Substitutions in a minibinder against an MSMEG_0570 family protein

The target is an MSMEG_0570 family protein from Actinomycetes.

Target sequence: MPEIVFRVRWPDASVQQCYSPSTVVEEFFVPGDSYPVAEFVDRSRTALNQASERVRRIYGFGCAQAAAQLADIEARAKSFEDGRVVVEGFER

Starting binder sequence: HNFSAADLEAIRFIERLHNEAKAQGQHSLTRAEAERHVDRFEEHLRSSGYMRRLYERYKRNAKKEGEELTPADMLMALVEGYEQVFQ

Modelled complex:
């Protein structure tokens, strides 16, 4: 199962490299597009949970690293009441 | 949760790599370090009926998800699963 990283830019211009255990996350973001912070979090939660479930369907176990990544995204998002997150692209 | 005998054999292989890395002064098995052992892992798949059957099961599951699974993919996934067992 090929893992992938999605690189994002937060409203303060900081960059985060976000890990996913599955390329299914590519279905949730358009490279170069921006999303309101709350929407980015919602899409990330759905994408990472689905990525972890895909791992579980193949191997019988989920992905703790995906859960940790989601928690980090949720924590980072708390610093912003508004603004947009740019999904700059995917790295393999 | 409960692991089959094949699952345990896979986990023991990963544990061995992890212990070798620690014996060399590393804190943990990195992905880069694990990738250096793909040939060893492929040999294990060829020599163990349990591992071959597990690999074939994972390949069938991956094909249902639209993917072709390689031994390297399996090794990397098992390295991730090792953290889950010991966290």
């Amino acid at each position: 199962m090929p893992e992938i990283v999605f690189r994002v830019r937060w409203p303060d211009a900081s960059v985060q490299q976000c890990y996913s255990p599955s390329t299914v996350v590519e279905e949730f973001f358009v490279p170069g597009d921006s999303y309101p912070v709350a929407e980015f979090v919602d899409r990330s939660r759905t994408a990472l949970n689905q990525a972890s479930e895909r791992v579980r369907r193949i191997y019988g176990f989920g992905c703790a690293q995906a859960a940790a990544q989601l928690a980090d995204i949720e924590a980072r998002a708390k610093s912003f009441e508004d603004g947009r997150v740019v999904v700059e692209g995917f790295e393999r | 949760h409960n692991f089959s005998a094949a699952d345990l054999e896979a986990i023991r292989f990963i544990e061995r790599l992890h212990n070798e890395a620690k014996a060399q002064g590393q804190h943990s098995l990195t992905r880069a370090e694990a990738e250096r052992h793909v040939d060893r892992f492929e040999e294990h798949l060829r020599s163990s009926g349990y591992m071959r059957r597990l690999y074939e099961r994972y390949k069938r599951n991956a094909k249902k998800e639209g993917e072709e699974l390689t031994p390297a993919d399996m090794l990397m996934a098992l390295v991730e699963g090792y953290e889950q067992v010991f966290q």

All structures and binding outcomes described here are computed, and none has been measured.

The first candidate, L78Y, is predicted to weaken binding relative to the starting design, which serves as the baseline. Leu78, in the binder's fourth helix, rests against target Phe61. The tyrosine variant cannot be placed reliably on the target, so its contacts are unknown, but a larger ring with a polar tip may fit poorly beside that phenylalanine.

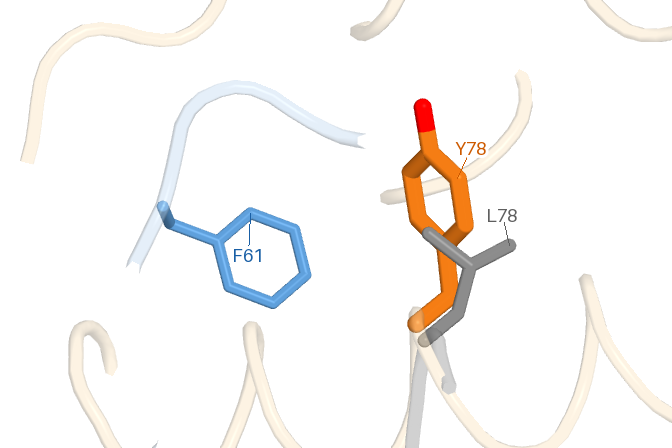
L78Y beside target Phe61, with the old side chain in gray, the new one in orange and the target in blue. Here and below, any dashes link polar atoms that lie close in one sampled model; the text counts only contacts that most of the models share.

With M74L, predicted binding weakens. Binder Met74, also in the fourth helix, only grazes target Tyr59, and the leucine variant has no dependable bound structure. Branched leucine might fit less easily than flexible methionine, though so faint a contact explains little.

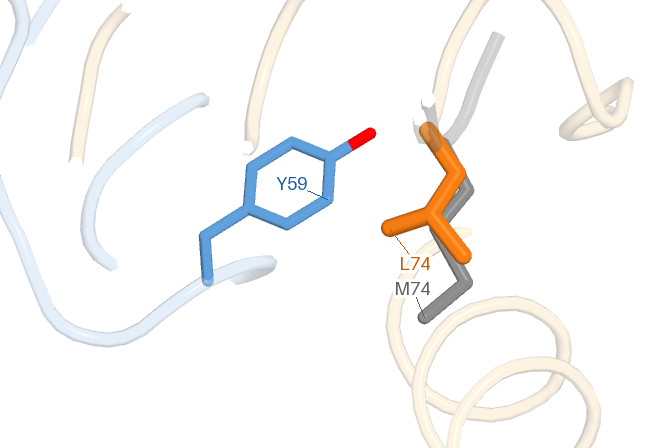
M74L shown with target Tyr59.

H27V is predicted to leave binding about the same. Neither histidine nor valine at this binder loop position keeps a lasting contact with the target, which is consistent with the lack of effect. His27 stays.

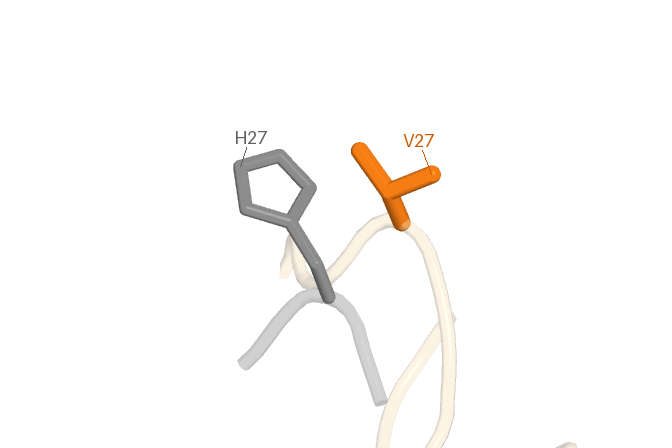
H27V, with no target residue near enough to draw.

The substitution N61F, in the third helix, is predicted to weaken binding. Binder Asn61 lies against target Ile58 and hydrogen bonds to its backbone. A phenylalanine side chain cannot make that bond and needs more room. Either could be the cause, as the variant's position on the target is uncertain.

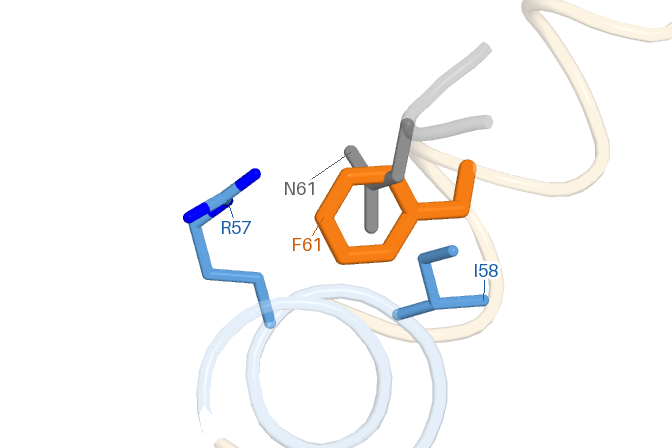
N61F next to target Arg57 and Ile58.

E65Q weakens predicted binding. Glu65, in the binder's third helix, forms salt bridges with target Arg54 and Arg57, makes a backbone hydrogen bond with Arg54, and packs against Arg54 and Ile58. The variant yields no trustworthy bound arrangement. Since glutamine keeps nearly the same shape, the lost negative charge is the likely reason.

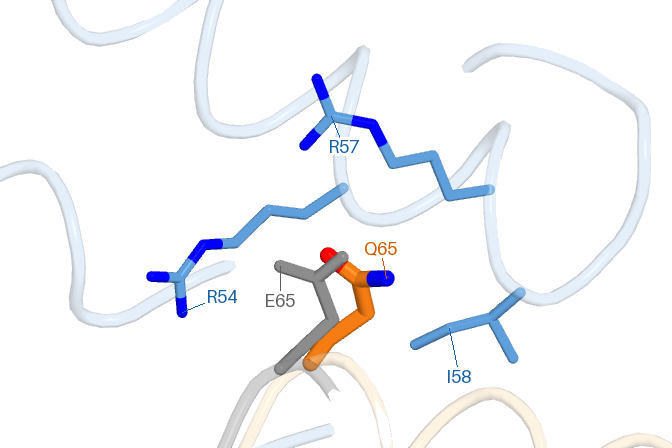
E65Q with target Arg54, Arg57 and Ile58.

The combination E65G/L69Y/M74E is predicted to weaken binding. It removes the binder's salt-bridging Glu65 side chain, enlarges loop residue Leu69 where it meets target Tyr59, and puts a charge in place of Met74 near that same tyrosine. No reliable complex emerges, and the loss cannot be assigned to any one substitution.

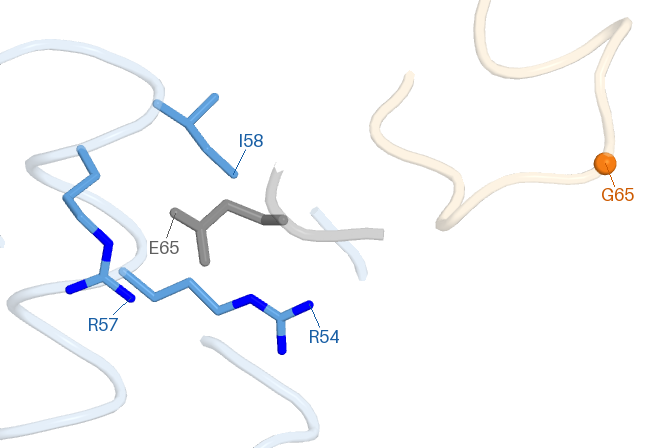
E65G, with the variant laid onto the earlier design's pose, near target Arg54, Arg57 and Ile58.

For E65R, the prediction is weaker binding. A positive side chain replaces the binder glutamate that pairs with target Arg54 and Arg57, plausibly turning attraction into repulsion. The new contacts are unresolved, but together with E65Q the result suggests that these arginines need an acidic partner. The starting design remains the baseline.

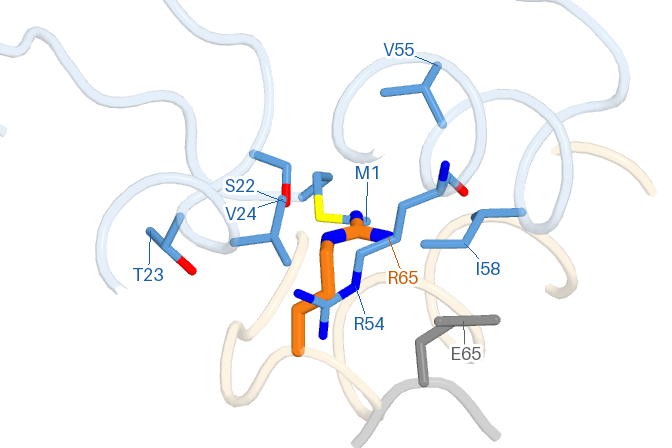
E65R, overlaid on the earlier design's pose, among target residues including Met1, Arg54, Val55 and Ile58.

Y55F is predicted to strengthen binding greatly and becomes the baseline. Neither residue at this third-helix position holds a steady contact with the target, so the effect is presumably indirect: removing the hydroxyl may let the binder's helices settle differently. Binder His27 now meets target Gln65, while binder Glu80 escapes the like charge of target Glu3 and hydrogen bonds to the backbone of target Ala64 and Gln65. Packing is lost between binder Tyr58 and target Ile58, and between binder Leu78 and target Phe61.

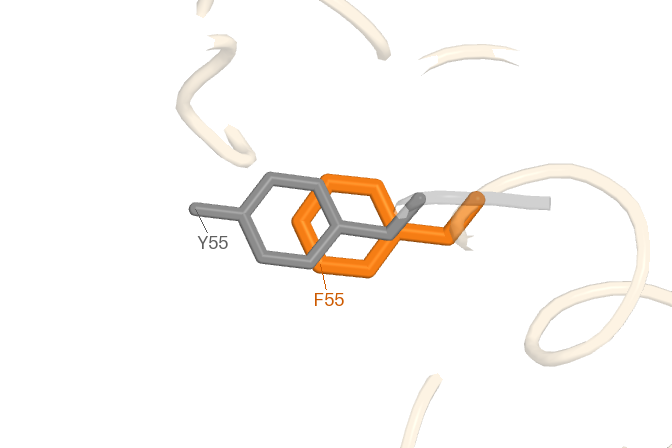
Y55F, with no target residue within drawing distance.

On this baseline, E80Y is predicted to weaken binding sharply. In the binder's fourth helix, Tyr80 lies against target Tyr19 and Gln65 but gives up glutamate's hydrogen bonds to the target backbone. Binder His27 also parts from target Gln65, and binder Gln84 and Val85 from target Phe61. The rigid ring may both cost polar bonds and displace the surrounding interface.

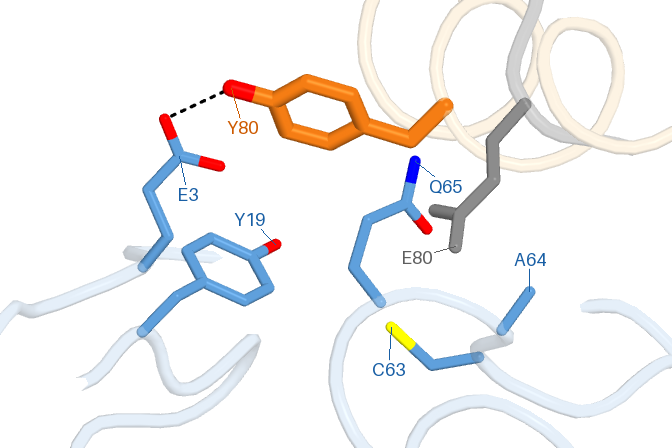
E80Y amid target Glu3, Tyr19, Cys63, Ala64 and Gln65.

S47R makes little difference to predicted binding and is not kept. Neither serine nor arginine at this second-helix site engages the target consistently. Elsewhere, binder Tyr58 regains target Ile58 and binder Glu80 meets target Cys63, while binder Asp73 nears the like charge of target Glu3. These shifts may offset each other.

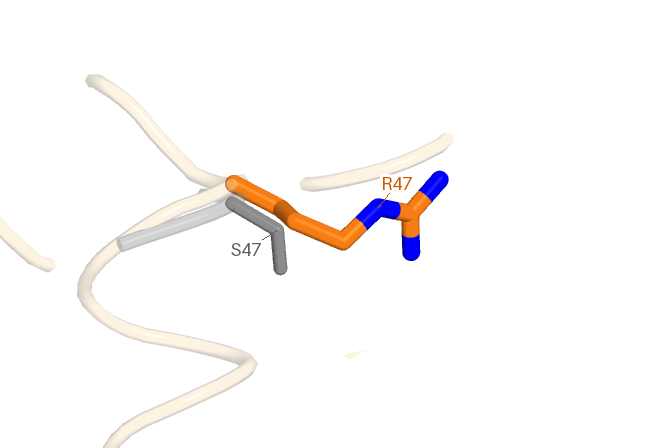
S47R, with no target residue close enough to show.

E80R is predicted to strengthen binding, and it joins Y55F in the baseline. Binder Arg80 exchanges glutamate's bonds to the backbone of target Ala64 and Gln65 for a hydrogen bond to target Tyr19 and packing against Cys63. Unlike tyrosine, arginine is flexible, which may let it reach another polar partner without disturbing its neighbors. A negative charge is evidently not essential here.

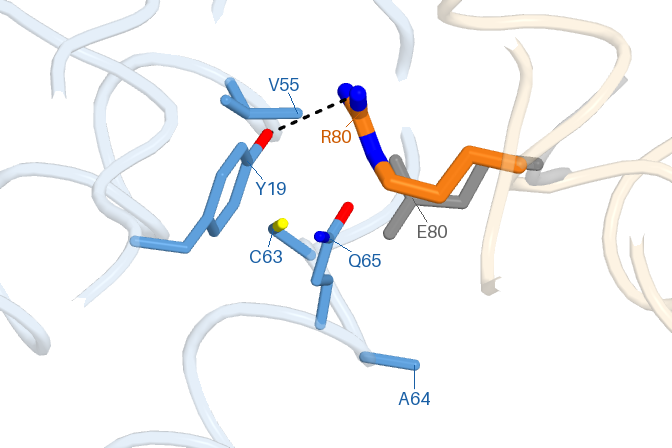
E80R with target Tyr19, Val55, Cys63, Ala64 and Gln65.

Predicted binding weakens with D73E, in the fourth helix. Both aspartate and glutamate merely brush target Met1 and Tyr59, and the differences appear elsewhere. Target Glu3 switches its salt bridge from binder Arg31 to binder Arg80, which also gains a hydrogen bond to target Gln65 and leaves Cys63. The longer acid may unsettle this network of charges, although its own contacts do not show how.

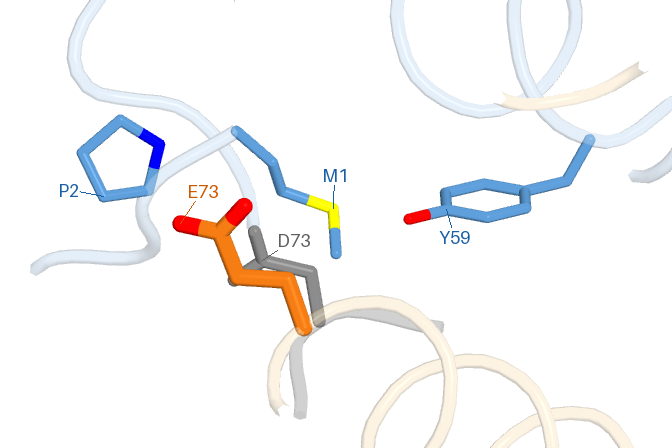
D73E near target Met1, Pro2 and Tyr59.

The candidate F3Y/E67W/R80D is predicted to strengthen binding, and all three substitutions enter the baseline. Binder position 3, in a loop, has no persistent target contact before or after. At binder loop position 67, glutamate packs against target Met1 and Arg54 and forms a salt bridge with the latter, whereas tryptophan lays its broad ring against the nonpolar Met1 and Ile58.

Binder Asp80 drops arginine's bond to target Tyr19, packs against Cys63 and Ala64, and hydrogen bonds to the backbone of Ala64 and Gln65. Binder Leu78 also returns to target Phe61. Because the substitutions arrive together, none can be credited alone.

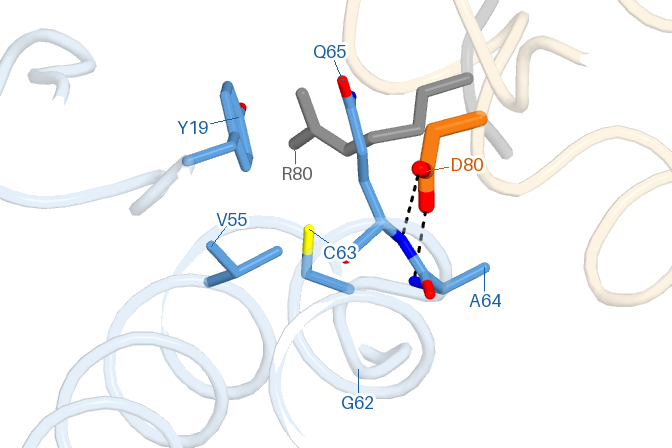
R80D surrounded by target Tyr19, Val55, Gly62, Cys63, Ala64 and Gln65.

D80N is predicted to weaken binding. Binder Asn80 only skims target Gln65, losing aspartate's packing and backbone bonds. Target Ala64 and Gln65 begin a helix, where free backbone NH groups typically welcome a carboxylate, so a neutral amide may hold less well while being too short for arginine's route to target Tyr19. Binder His27 and Leu78 lose their packing too. New contacts from binder Ser28 to target Gln65 and from binder Trp67 to target Pro2 do not appear to compensate.

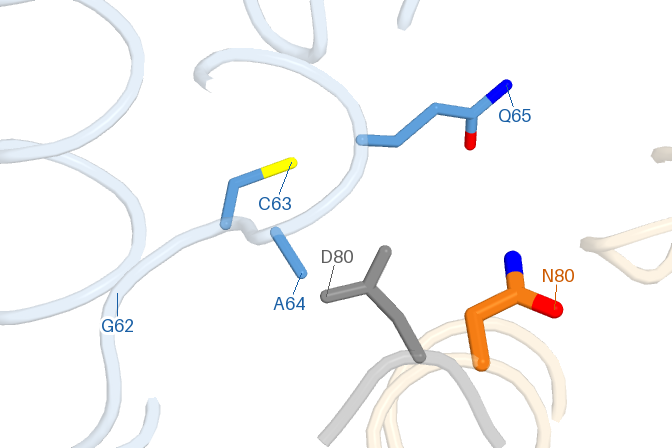
D80N beside target Gly62, Cys63, Ala64 and Gln65.

A62Q brings a large predicted weakening of binding. Ala62, in the binder's third helix, sits snugly against target Ile58, which glutamine hardly reaches despite its greater size. Binder Trp67 picks up target Pro2, but binder Leu78 loses target Phe61. The likely reading is that this spot suits a methyl group and cannot house a long polar side chain.

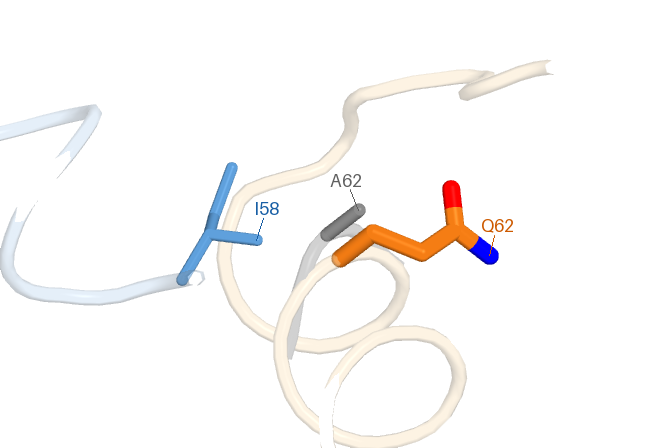
A62Q shown with target Ile58.

L69Y, now tried alone, is predicted to weaken binding greatly. Like leucine, tyrosine in this binder loop packs against target Tyr59, and it even adds a hydrogen bond to it. The contacts therefore do not explain the loss. The ring may strain the loop, or burying its hydroxyl may cost more than the bond returns.

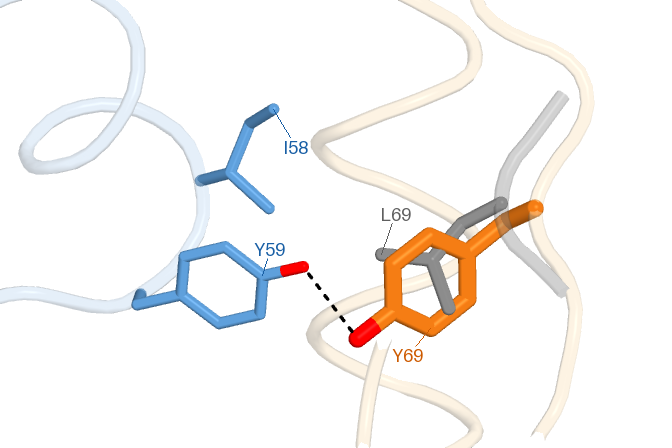
L69Y alongside target Ile58 and Tyr59.

With Q84K, predicted binding is essentially unchanged, and Gln84 is retained. Both side chains at this site in the binder's fourth helix lean on target Phe61. The contact probably relies on the methylene groups they share more than on their different tips.

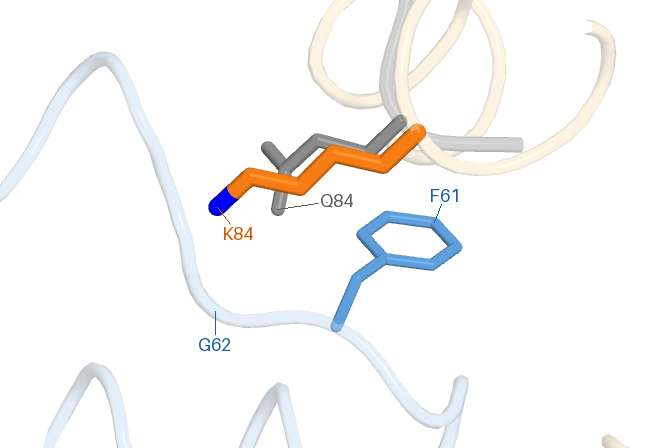
Q84K next to target Phe61 and Gly62.

Y58F is predicted to leave binding much as it is, so the baseline stands. Binder Tyr58, in the third helix, touches target Ile58 and Tyr59. Phenylalanine keeps only the Tyr59 contact, while binder Ala77 gains one with target Phe61. The hydroxyl seems to contribute little overall.

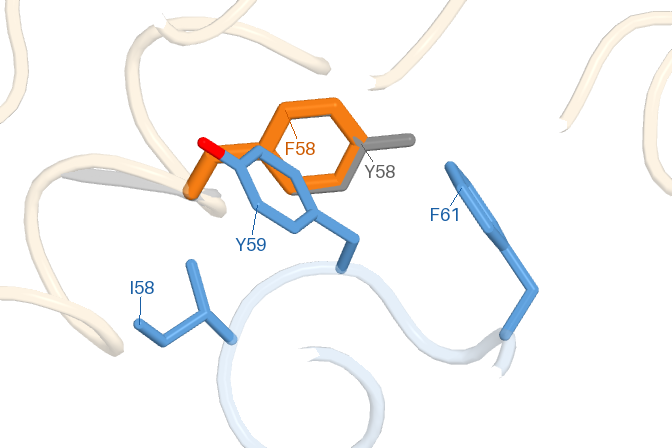
Y58F with target Ile58, Tyr59 and Phe61.

The best design overall carries F3Y/Y55F/E67W/R80D in terms of the steps that produced it, or F3Y/Y55F/E67W/E80D relative to the start. It is predicted to bind far more strongly than the starting design, and its interface is modelled with confidence.

Final binder sequence: HNYSAADLEAIRFIERLHNEAKAQGQHSLTRAEAERHVDRFEEHLRSSGYMRRLFERYKRNAKKEGWELTPADMLMALVDGYEQVFQ

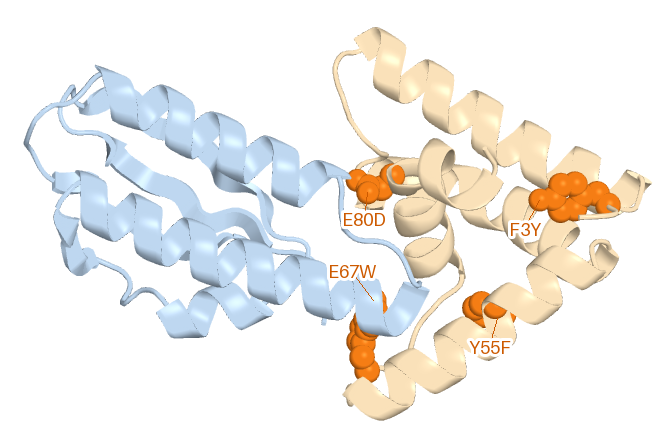
The whole final complex, with the target in pale blue, the binder in pale orange and the side chains that differ from the start as orange spheres.

The predictions favor a binder that covers target Ile58, Tyr59 and Phe61 with closely fitting, mostly nonpolar surfaces. Target Ile58 takes the binder's small Ala62, its Trp67 and its Asn61, whose amide also bonds to the target backbone. Target Tyr59 takes binder Leu69, Ala77 and an aromatic ring at position 58. Target Phe61 takes binder Leu78, Val85 and either glutamine or lysine at position 84.

Around this patch, the favored design pairs an acid at binder position 65 with target Arg54 and Arg57, binder Arg31 with target Glu3, and binder His27 with target Gln65 and Ala68. Binder position 80 does best with a side chain that achieves a hydrogen bond, as aspartate does with the backbone of target Ala64 and Gln65, or arginine with target Tyr19. Away from direct contact, phenylalanine is much preferred to tyrosine at binder position 55.

On the binder, the predictions argue against neutralizing or reversing the charge at 65, adding bulk at 61 or 62, and placing tyrosine at 69, 78 or 80. Even the conservative substitutions D73E, M74L and D80N are expected to weaken binding.